Antibody variants against the Clp protease adapter ClpS

The site on ClpS, the ATP-dependent Clp protease adapter protein from Alphaproteobacteria, posed a problem of mixed chemistry. Acidic and basic side chains lay close together, beside loops bearing tyrosine, proline and methionine. An antibody Fv had to cover the nonpolar surface while accommodating charges of both signs.

Target sequence: MSDIFSAADKPSTIERPKDETRPKLARPRLHKVILLNDDYTPREFVVMLLKAEFGMNEPQALGVMLTAHRRGACVVAVFPRDVAETKSARASDAARAKGYPLMFTTEPEE

Starting Fv: VH: EVQLVQSGAEVKKPGESLKISCKGSGYTFTRYAIGWVRQMPGKGLEWMGIIFIKINLIRYSPSFQGQVTISADKSITTAYLQWSSLKASDTAMYYCARPPRGGYSRAFQLWGQGTLVTVSS VL: DIVMTQTPLSSPVTLGQPASISCRSSQSLADILDKNFLSWLQQRPGQPPRLLIYEASNRYSGVPDRFSGSGAGTDFTLKISRVEAEDVGVYYCMQSKQFPITFGGGTKVEIK

The two are predicted to dock like this:
């Protein structure tokens, strides 16, 4: 007769080896937040929004706005995926709330 | 040829609904906004609002918010201005106009021919 | 809202003589790059408006050089150096600095 008390009923502490194998799977992938140029949003609003939503100072915000105007787009910041998507959506929604077509997108950093 | 062509003149009674159209042709419709301008008989120009076609974002003048509906159909490159219940004071010429791409100017460089709307009891 | 005040309301002019139209805004129309978002439109009798001048002083394509715009900030002027019969109509200034877009009340130019 086999032993009726088996270690199989107890929670296994060995099932936590993921401390050493978690780093790659647990590490967030970084994503760029990208400001897209449009021809309708006031430049002052773009600068103000970059300062408010991304913590830029005025020289940084002005530089991003001018680059987006000149080149069609500009990288604003880099975050883990979920943060990048949330900040992009929030910044775009803030523009929509003021009736402006300004848009932010995300893409993986490679 | 790049143009905006509006629907024909309308004669309506107070309380009737109306939807007038502005068809864009000769250009990529979704790359531009379309604005609407009212001109009452013998009066000046009044900006009613604008639609940013690509994202279907509409901005109304405060004077026209809740009074009209601006919309567009990308598939037939047409913008619309619509009333659910016309008033005699809606008698006017209505223009659609397209601002340029580029810059901040938003000057209306392309205009439709106008749609005369007459609302009489 | 930015209020646009236009003077004169009517400008009867002898053919071949100059005309000058003033437009004042209740707020500066200059942006942070010092571009002035002021346009001038012409509306001939029975026609839709037509763009003449954008960014205060730039003539739109196909506009005769007898039309010129000047000014900055809150004070702007449209000049017609020599009025021709085809210049009869109503002239509007328009600001596009911010929403809502607003127009001046118009100046009727006619040959006397």
């Amino acid at each position: 007769m086999s032993d009726i008390f088996s270690a199989a009923d107890k929670p296994s502490t060995i099932e936590r080896p993921k401390d050493e194998t978690r780093p790659k799977l647990a590490r967030p992938r970084l994503h760029k937040v990208i400001l897209l140029n449009d021809d309708y949003t006031p430049r002052e609003f773009v600068v103000m929004l970059l300062k408010a939503e991304f913590g830029m100072n005025e020289p940084q915000a002005l530089g991003v706005m001018l680059t987006a105007h000149r080149r069609g787009a500009c990288v604003v910041a880099v975050f883990p995926r979920d943060v990048a998507e949330t900040k992009s959506a929030r910044a775009s929604d803030a523009a929509r709330a003021k009736g402006y077509p300004l848009m932010f997108t995300t893409e993986p950093e490679e | 040829e790049v143009q905006l062509v509006q629907s024909g003149a309308e004669v309506k009674k107070p309380g009737e609904s109306l939807k007038i159209s502005c068809k864009g042709s000769g250009y990529t419709f979704t790359r531009y906004a379309i604005g609407w301008v009212r001109q009452m008989p013998g009066k000046g120009l009044e900006w009613m609002g604008i639609i940013f076609i690509k994202i279907n974002l509409i901005r109304y003048s405060p004077s026209f918010q809740g009074q009209v509906t601006i919309s567009a159909d990308k598939s037939i490159t047409t913008a619309y201005l619509q009333w659910s219940s016309l008033k005699a004071s809606d008698t006017a010429m209505y223009y659609c106009a397209r601002p340029p791409r580029g810059g901040y100017s938003r000057a209306f460089q392309l205009w439709g021919q106008g749609t005369l709307v007459t609302v009489s009891s | 809202d930015i209020v646009m005040t236009q003077t004169p309301l009517s400008s009867p002019v002898t053919l071949g003589q100059p005309a000058s139209i003033s437009c004042r805004s209740s707020q500066s129309l200059a942006d942070i790059l010092d571009k002035n978002f002021l346009s001038w439109l012409q509306q001939r009798p029975g026609q839709p408006p037509r763009l003449l001048i954008y960014e205060a002083s730039n003539r739109y394509s196909g506009v005769p050089d007898r039309f010129s715009g000047s000014g900055a900030g809150t004070d702007f002027t449209l000049k017609i150096s020599r009025v021709e019969a085809e210049d009869v109509g109503v002239y509007y200034c328009m600001q596009s600095k911010q929403f809502p877009i607003t127009f001046g009340g118009g100046t009727k130019v006619e040959i006397k």

Numbering is sequential along each chain. All structures and binding outcomes were computed predictions, and none was measured. Each design was built on and compared with the parent, the best variant up to that point.

1. When heavy-chain A33→L and light-chain I32→N were introduced, predicted binding became much looser. In the parent, heavy-chain A33 had rested against target Y40, and light-chain I32 against target R43 and E44, each also forming a backbone hydrogen bond. The new complex could not be placed reliably, so crowding by leucine and lost nonpolar contact remained conjectures.

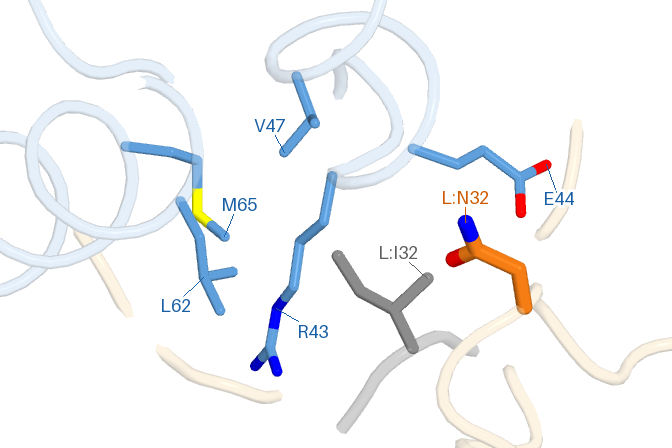
Light-chain I32→N near target R43 and E44, with the old side chain gray, the new one orange and target residues blue. Here and below, any dashes link polar atoms that lie close in one sampled model; the description keeps to bonds found in a majority of the models.

2. Looked at heavy-chain R31→I with heavy-chain I55→W. Predicted call: reduced binding. Position 31 had made no consistent target contact, whereas I55 had lain against target R96 and P101. Tryptophan may have been too bulky there, but no dependable geometry emerged and neither replacement was tested alone.

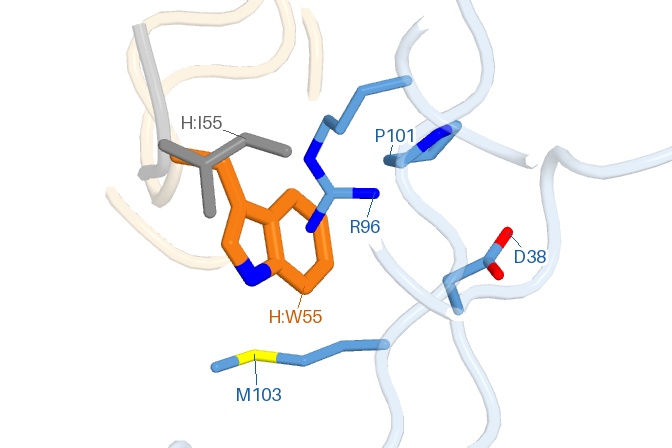
Heavy-chain I55→W with target R96, P101 and M103.

3. Against the parent, heavy-chain G102→Y with light-chain L33→W was predicted to give a far poorer binder. The glycine backbone had hydrogen-bonded to target D39, and the leucine had touched target R43 and L66. Both replacements added considerable bulk, but the model was too uncertain to show where it went.

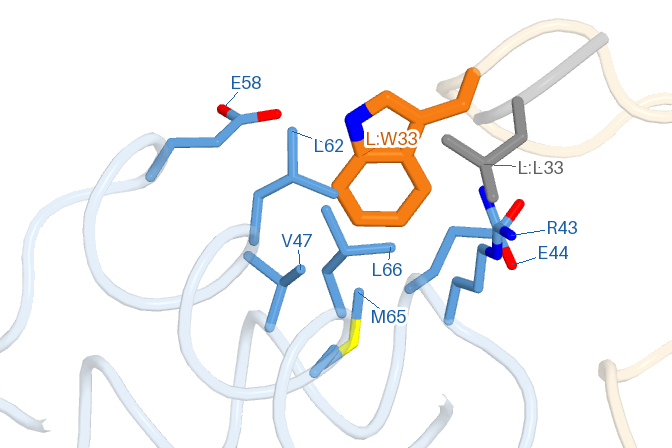
Light-chain L33→W with target R43, M65 and L66.

4. When heavy-chain I55→V and light-chain K35→D were introduced, predicted binding tightened. Valine kept the isoleucine's contacts with target R96 and P101. The lysine had only grazed target R43, a like charge, whereas aspartate formed a salt bridge with it. Charge reversal was a plausible explanation, though it was not isolated. Both replacements were carried forward.

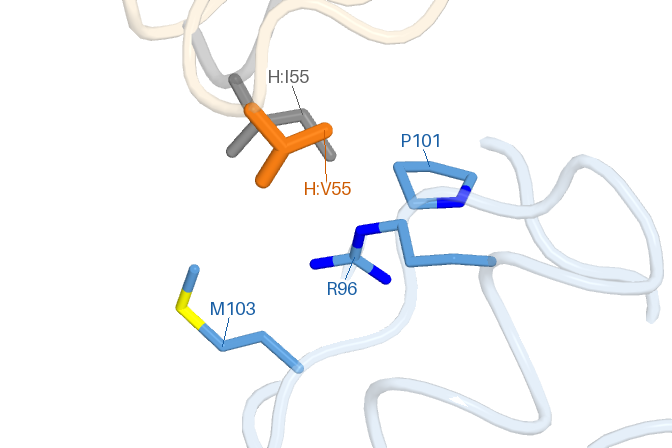
Heavy-chain I55→V with target R96, P101 and M103.

5. Looked at heavy-chain F52→W. Predicted call: reduced binding. Both rings lay against target Y40 and P101. Heavy-chain R106 gained a hydrogen bond to the target D39 backbone, but heavy-chain A33 lost its backbone bond to target Y40, and heavy-chain R59 its packing against target G99. The larger ring may have displaced its neighbours.

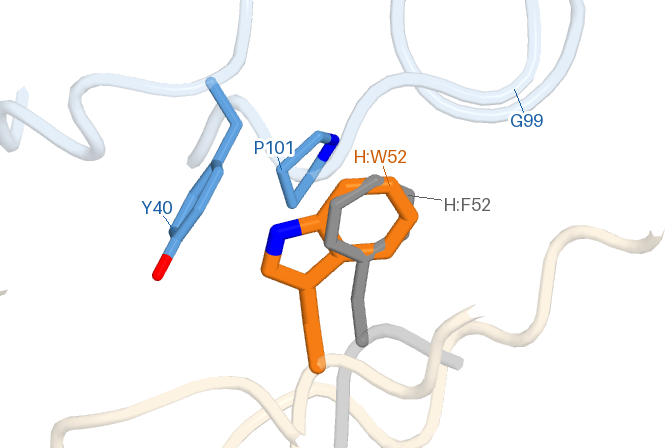
Heavy-chain F52→W with target Y40, G99 and P101.

6. Against the parent, heavy-chain R101→G was predicted to give a better binder. Arginine and glycine each only brushed target D39, so direct contacts did not explain the gain. Glycine perhaps let the CDR-H3 loop settle more easily. The replacement was kept.

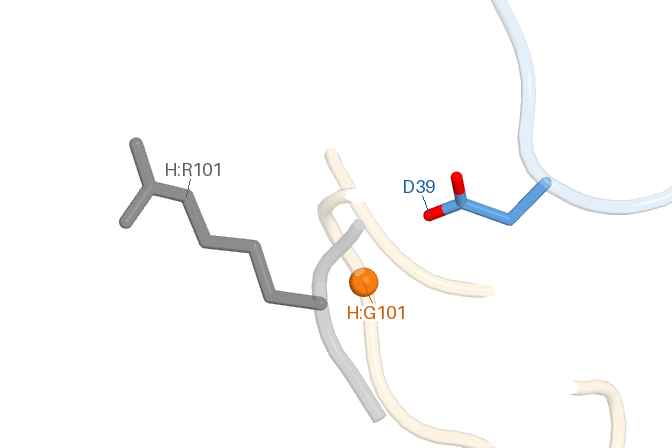
Heavy-chain R101→G beside target D39.

7. When heavy-chain Y104→E and light-chain L33→W were introduced, predicted binding loosened. The tyrosine had hardly reached target D39; glutamate bonded to it through the backbone but brought another negative charge nearby. Tryptophan kept the leucine's contacts with target R43, M65 and L66 and added H69. Elsewhere, heavy-chain A33 lost its bond to target Y40, and light-chain F99 left target Y100, although light-chain D31 no longer sat near the like charge of target E44. The cost could not be assigned to either replacement.

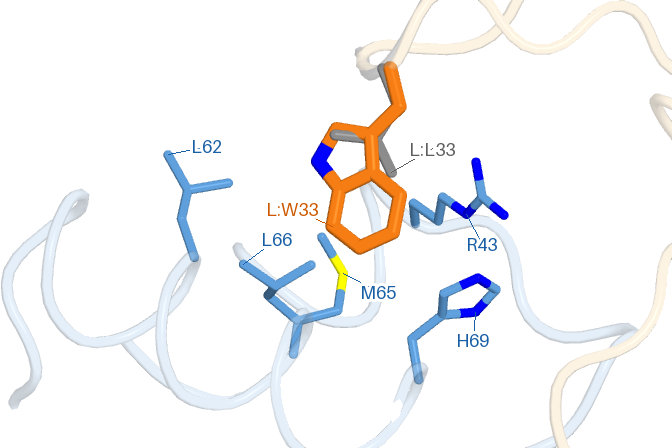
Light-chain L33→W with target R43, M65, L66 and H69.

8. Looked at heavy-chain R106→I with light-chain D31→Q. Predicted call: greatly reduced binding. The arginine had lain along target D39 and Y40, and the aspartate had formed a salt bridge with target R43. Neutral glutamine could not supply that charge pairing, a possible cause, but no trustworthy arrangement was obtained.

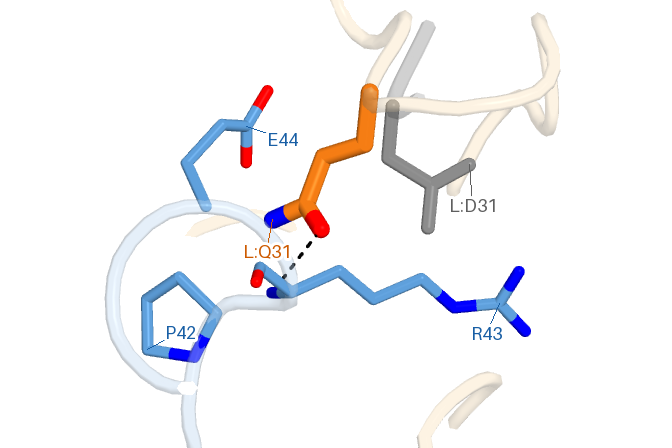
Light-chain D31→Q with target P42, R43 and E44.

9. Against the parent, heavy-chain R59→L with light-chain L33→K was predicted to give a far poorer binder. The arginine had hydrogen-bonded to the backbone of target K98 and G99, which a leucine side chain cannot do. Light-chain L33 had covered target R43, M65 and L66, where a positive charge would probably be unwelcome. The new contacts could not be modelled with confidence.

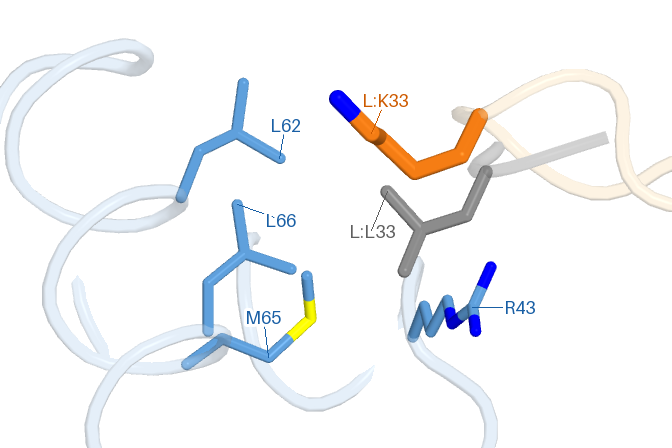
Light-chain L33→K with target R43, M65 and L66.

10. When heavy-chain P99→S and P100→G were introduced, predicted binding became much tighter. Serine preserved the proline's packing against target Y40 and added a hydrogen bond to it, while position 100 still only skimmed target D39 and Y40. Heavy-chain I50 now met target Y40, and heavy-chain K54 and V55 reached target M103. Heavy-chain A33 lost contact with target Y40, and heavy-chain R59 its bond to target K98. Removing two rigid prolines may have let the interface reseat. Both replacements were carried forward.

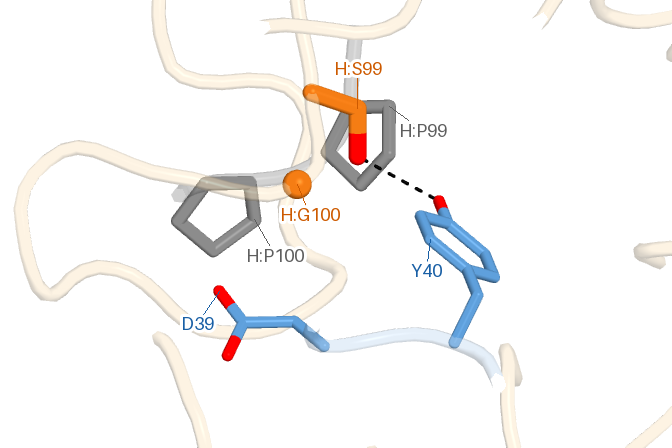
Heavy-chain P99→S and P100→G with target D39 and Y40.

11. Looked at light-chain D31→Y. Predicted call: greatly reduced binding. Tyrosine lay against target P42 and R43 and hydrogen-bonded to E44 and the R43 backbone, but the aspartate's salt bridge to R43 was gone. Among other shifts, light-chain L33 left target R43 and heavy-chain L57 left target R96. The added contacts apparently could not make up for the charge pair.

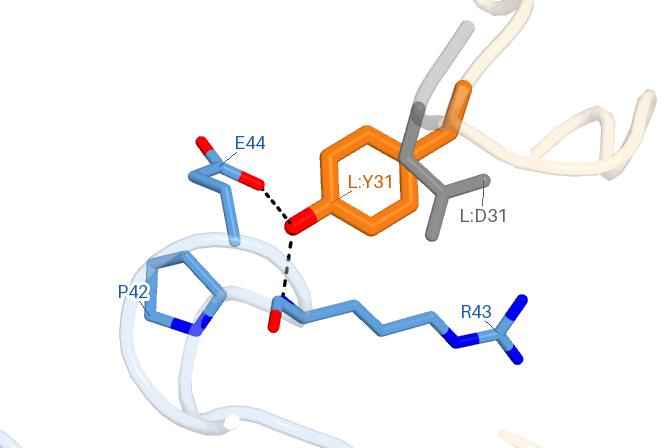
Light-chain D31→Y with target P42, R43 and E44.

12. Against the parent, heavy-chain G100→Y was predicted to give a poorer binder. Glycine had lightly touched target D39 and Y40, and tyrosine grazed only D39. Heavy-chain V55 and L57 lost contact with target M103 and R96 respectively, as did light-chain I101 with target Y40. This suggested that position 100 mattered through loop shape.

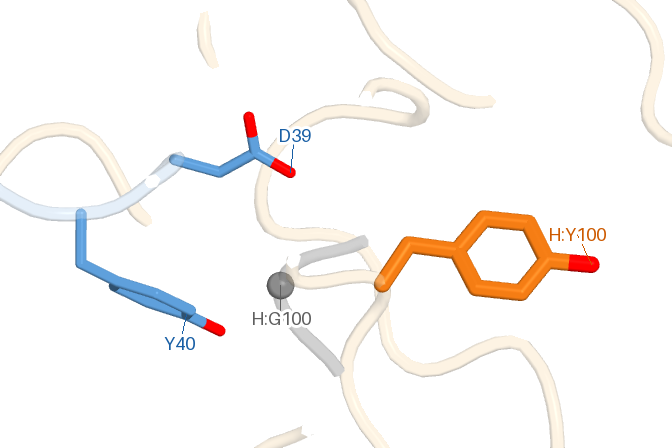
Heavy-chain G100→Y with target D39 and Y40.

13. When heavy-chain S105→D was introduced, predicted binding loosened. Serine had made only marginal contact with target D39. Aspartate gained a salt bridge to target R43 but sat close to the negative D39, and light-chain I101 came away from target Y40. Repulsion and lost packing plausibly outweighed the new bridge.

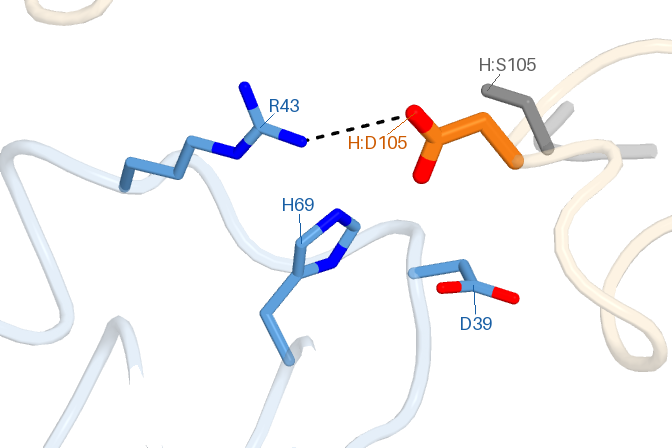
Heavy-chain S105→D with target D39, R43 and H69.

14. Looked at heavy-chain F52→D with heavy-chain R106→S. Predicted call: greatly reduced binding. Aspartate kept the phenylalanine's contact with target P101 but not Y40. Serine still touched target Y40, yet lost the arginine's hydrogen bonds to D39 and Y40. Light-chain I101 also left that tyrosine, so the pair probably stripped away much of its cover.

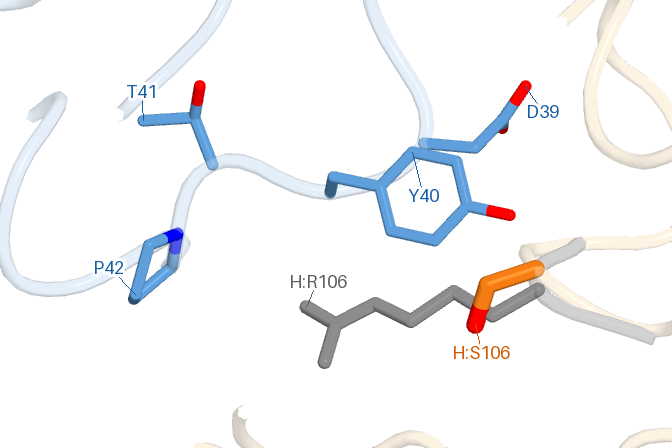
Heavy-chain R106→S with target D39, Y40, T41 and P42.

Design 10 was the best overall and was predicted to bind far better than the start, with a confidently modelled interface. It carried heavy-chain I55→V, P99→S, P100→G and R101→G, and light-chain K35→D.

Final Fv: VH: EVQLVQSGAEVKKPGESLKISCKGSGYTFTRYAIGWVRQMPGKGLEWMGIIFIKVNLIRYSPSFQGQVTISADKSITTAYLQWSSLKASDTAMYYCARSGGGGYSRAFQLWGQGTLVTVSS VL: DIVMTQTPLSSPVTLGQPASISCRSSQSLADILDDNFLSWLQQRPGQPPRLLIYEASNRYSGVPDRFSGSGAGTDFTLKISRVEAEDVGVYYCMQSKQFPITFGGGTKVEIK

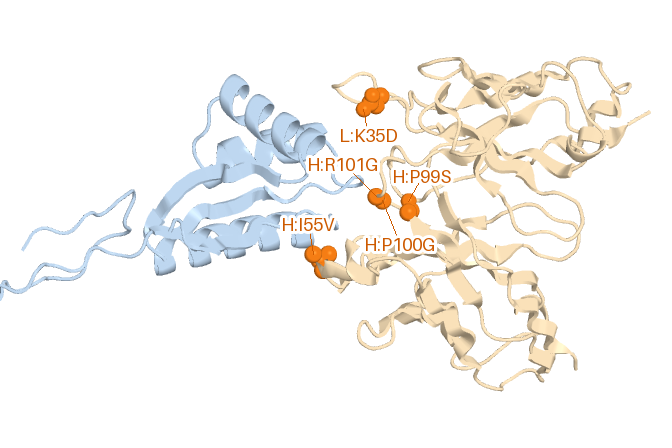
The whole final complex, with the target pale blue, the binder pale orange and side chains that differ from the start as orange spheres.

The predictions favored enclosing target Y40 with nonpolar side chains (heavy-chain I50 and F52, light-chain F99 and I101), supported by hydrogen bonds from heavy-chain S99 and R106. They favored aspartates at light-chain 31 and 35 to pair with target R43, and aliphatic light-chain I32 and L33 against the neighbouring helical surface. Around target P101, heavy-chain V55 and L57 supplied compact nonpolar contact while heavy-chain R59 bonded to the target backbone. Glycine was preferred at heavy-chain 100 and 101, probably for loop freedom. The predictions disfavored larger aromatic rings at the positions tried, an acid beside target D39, and giving up the light-chain D31 salt bridge, even when new contacts appeared in exchange.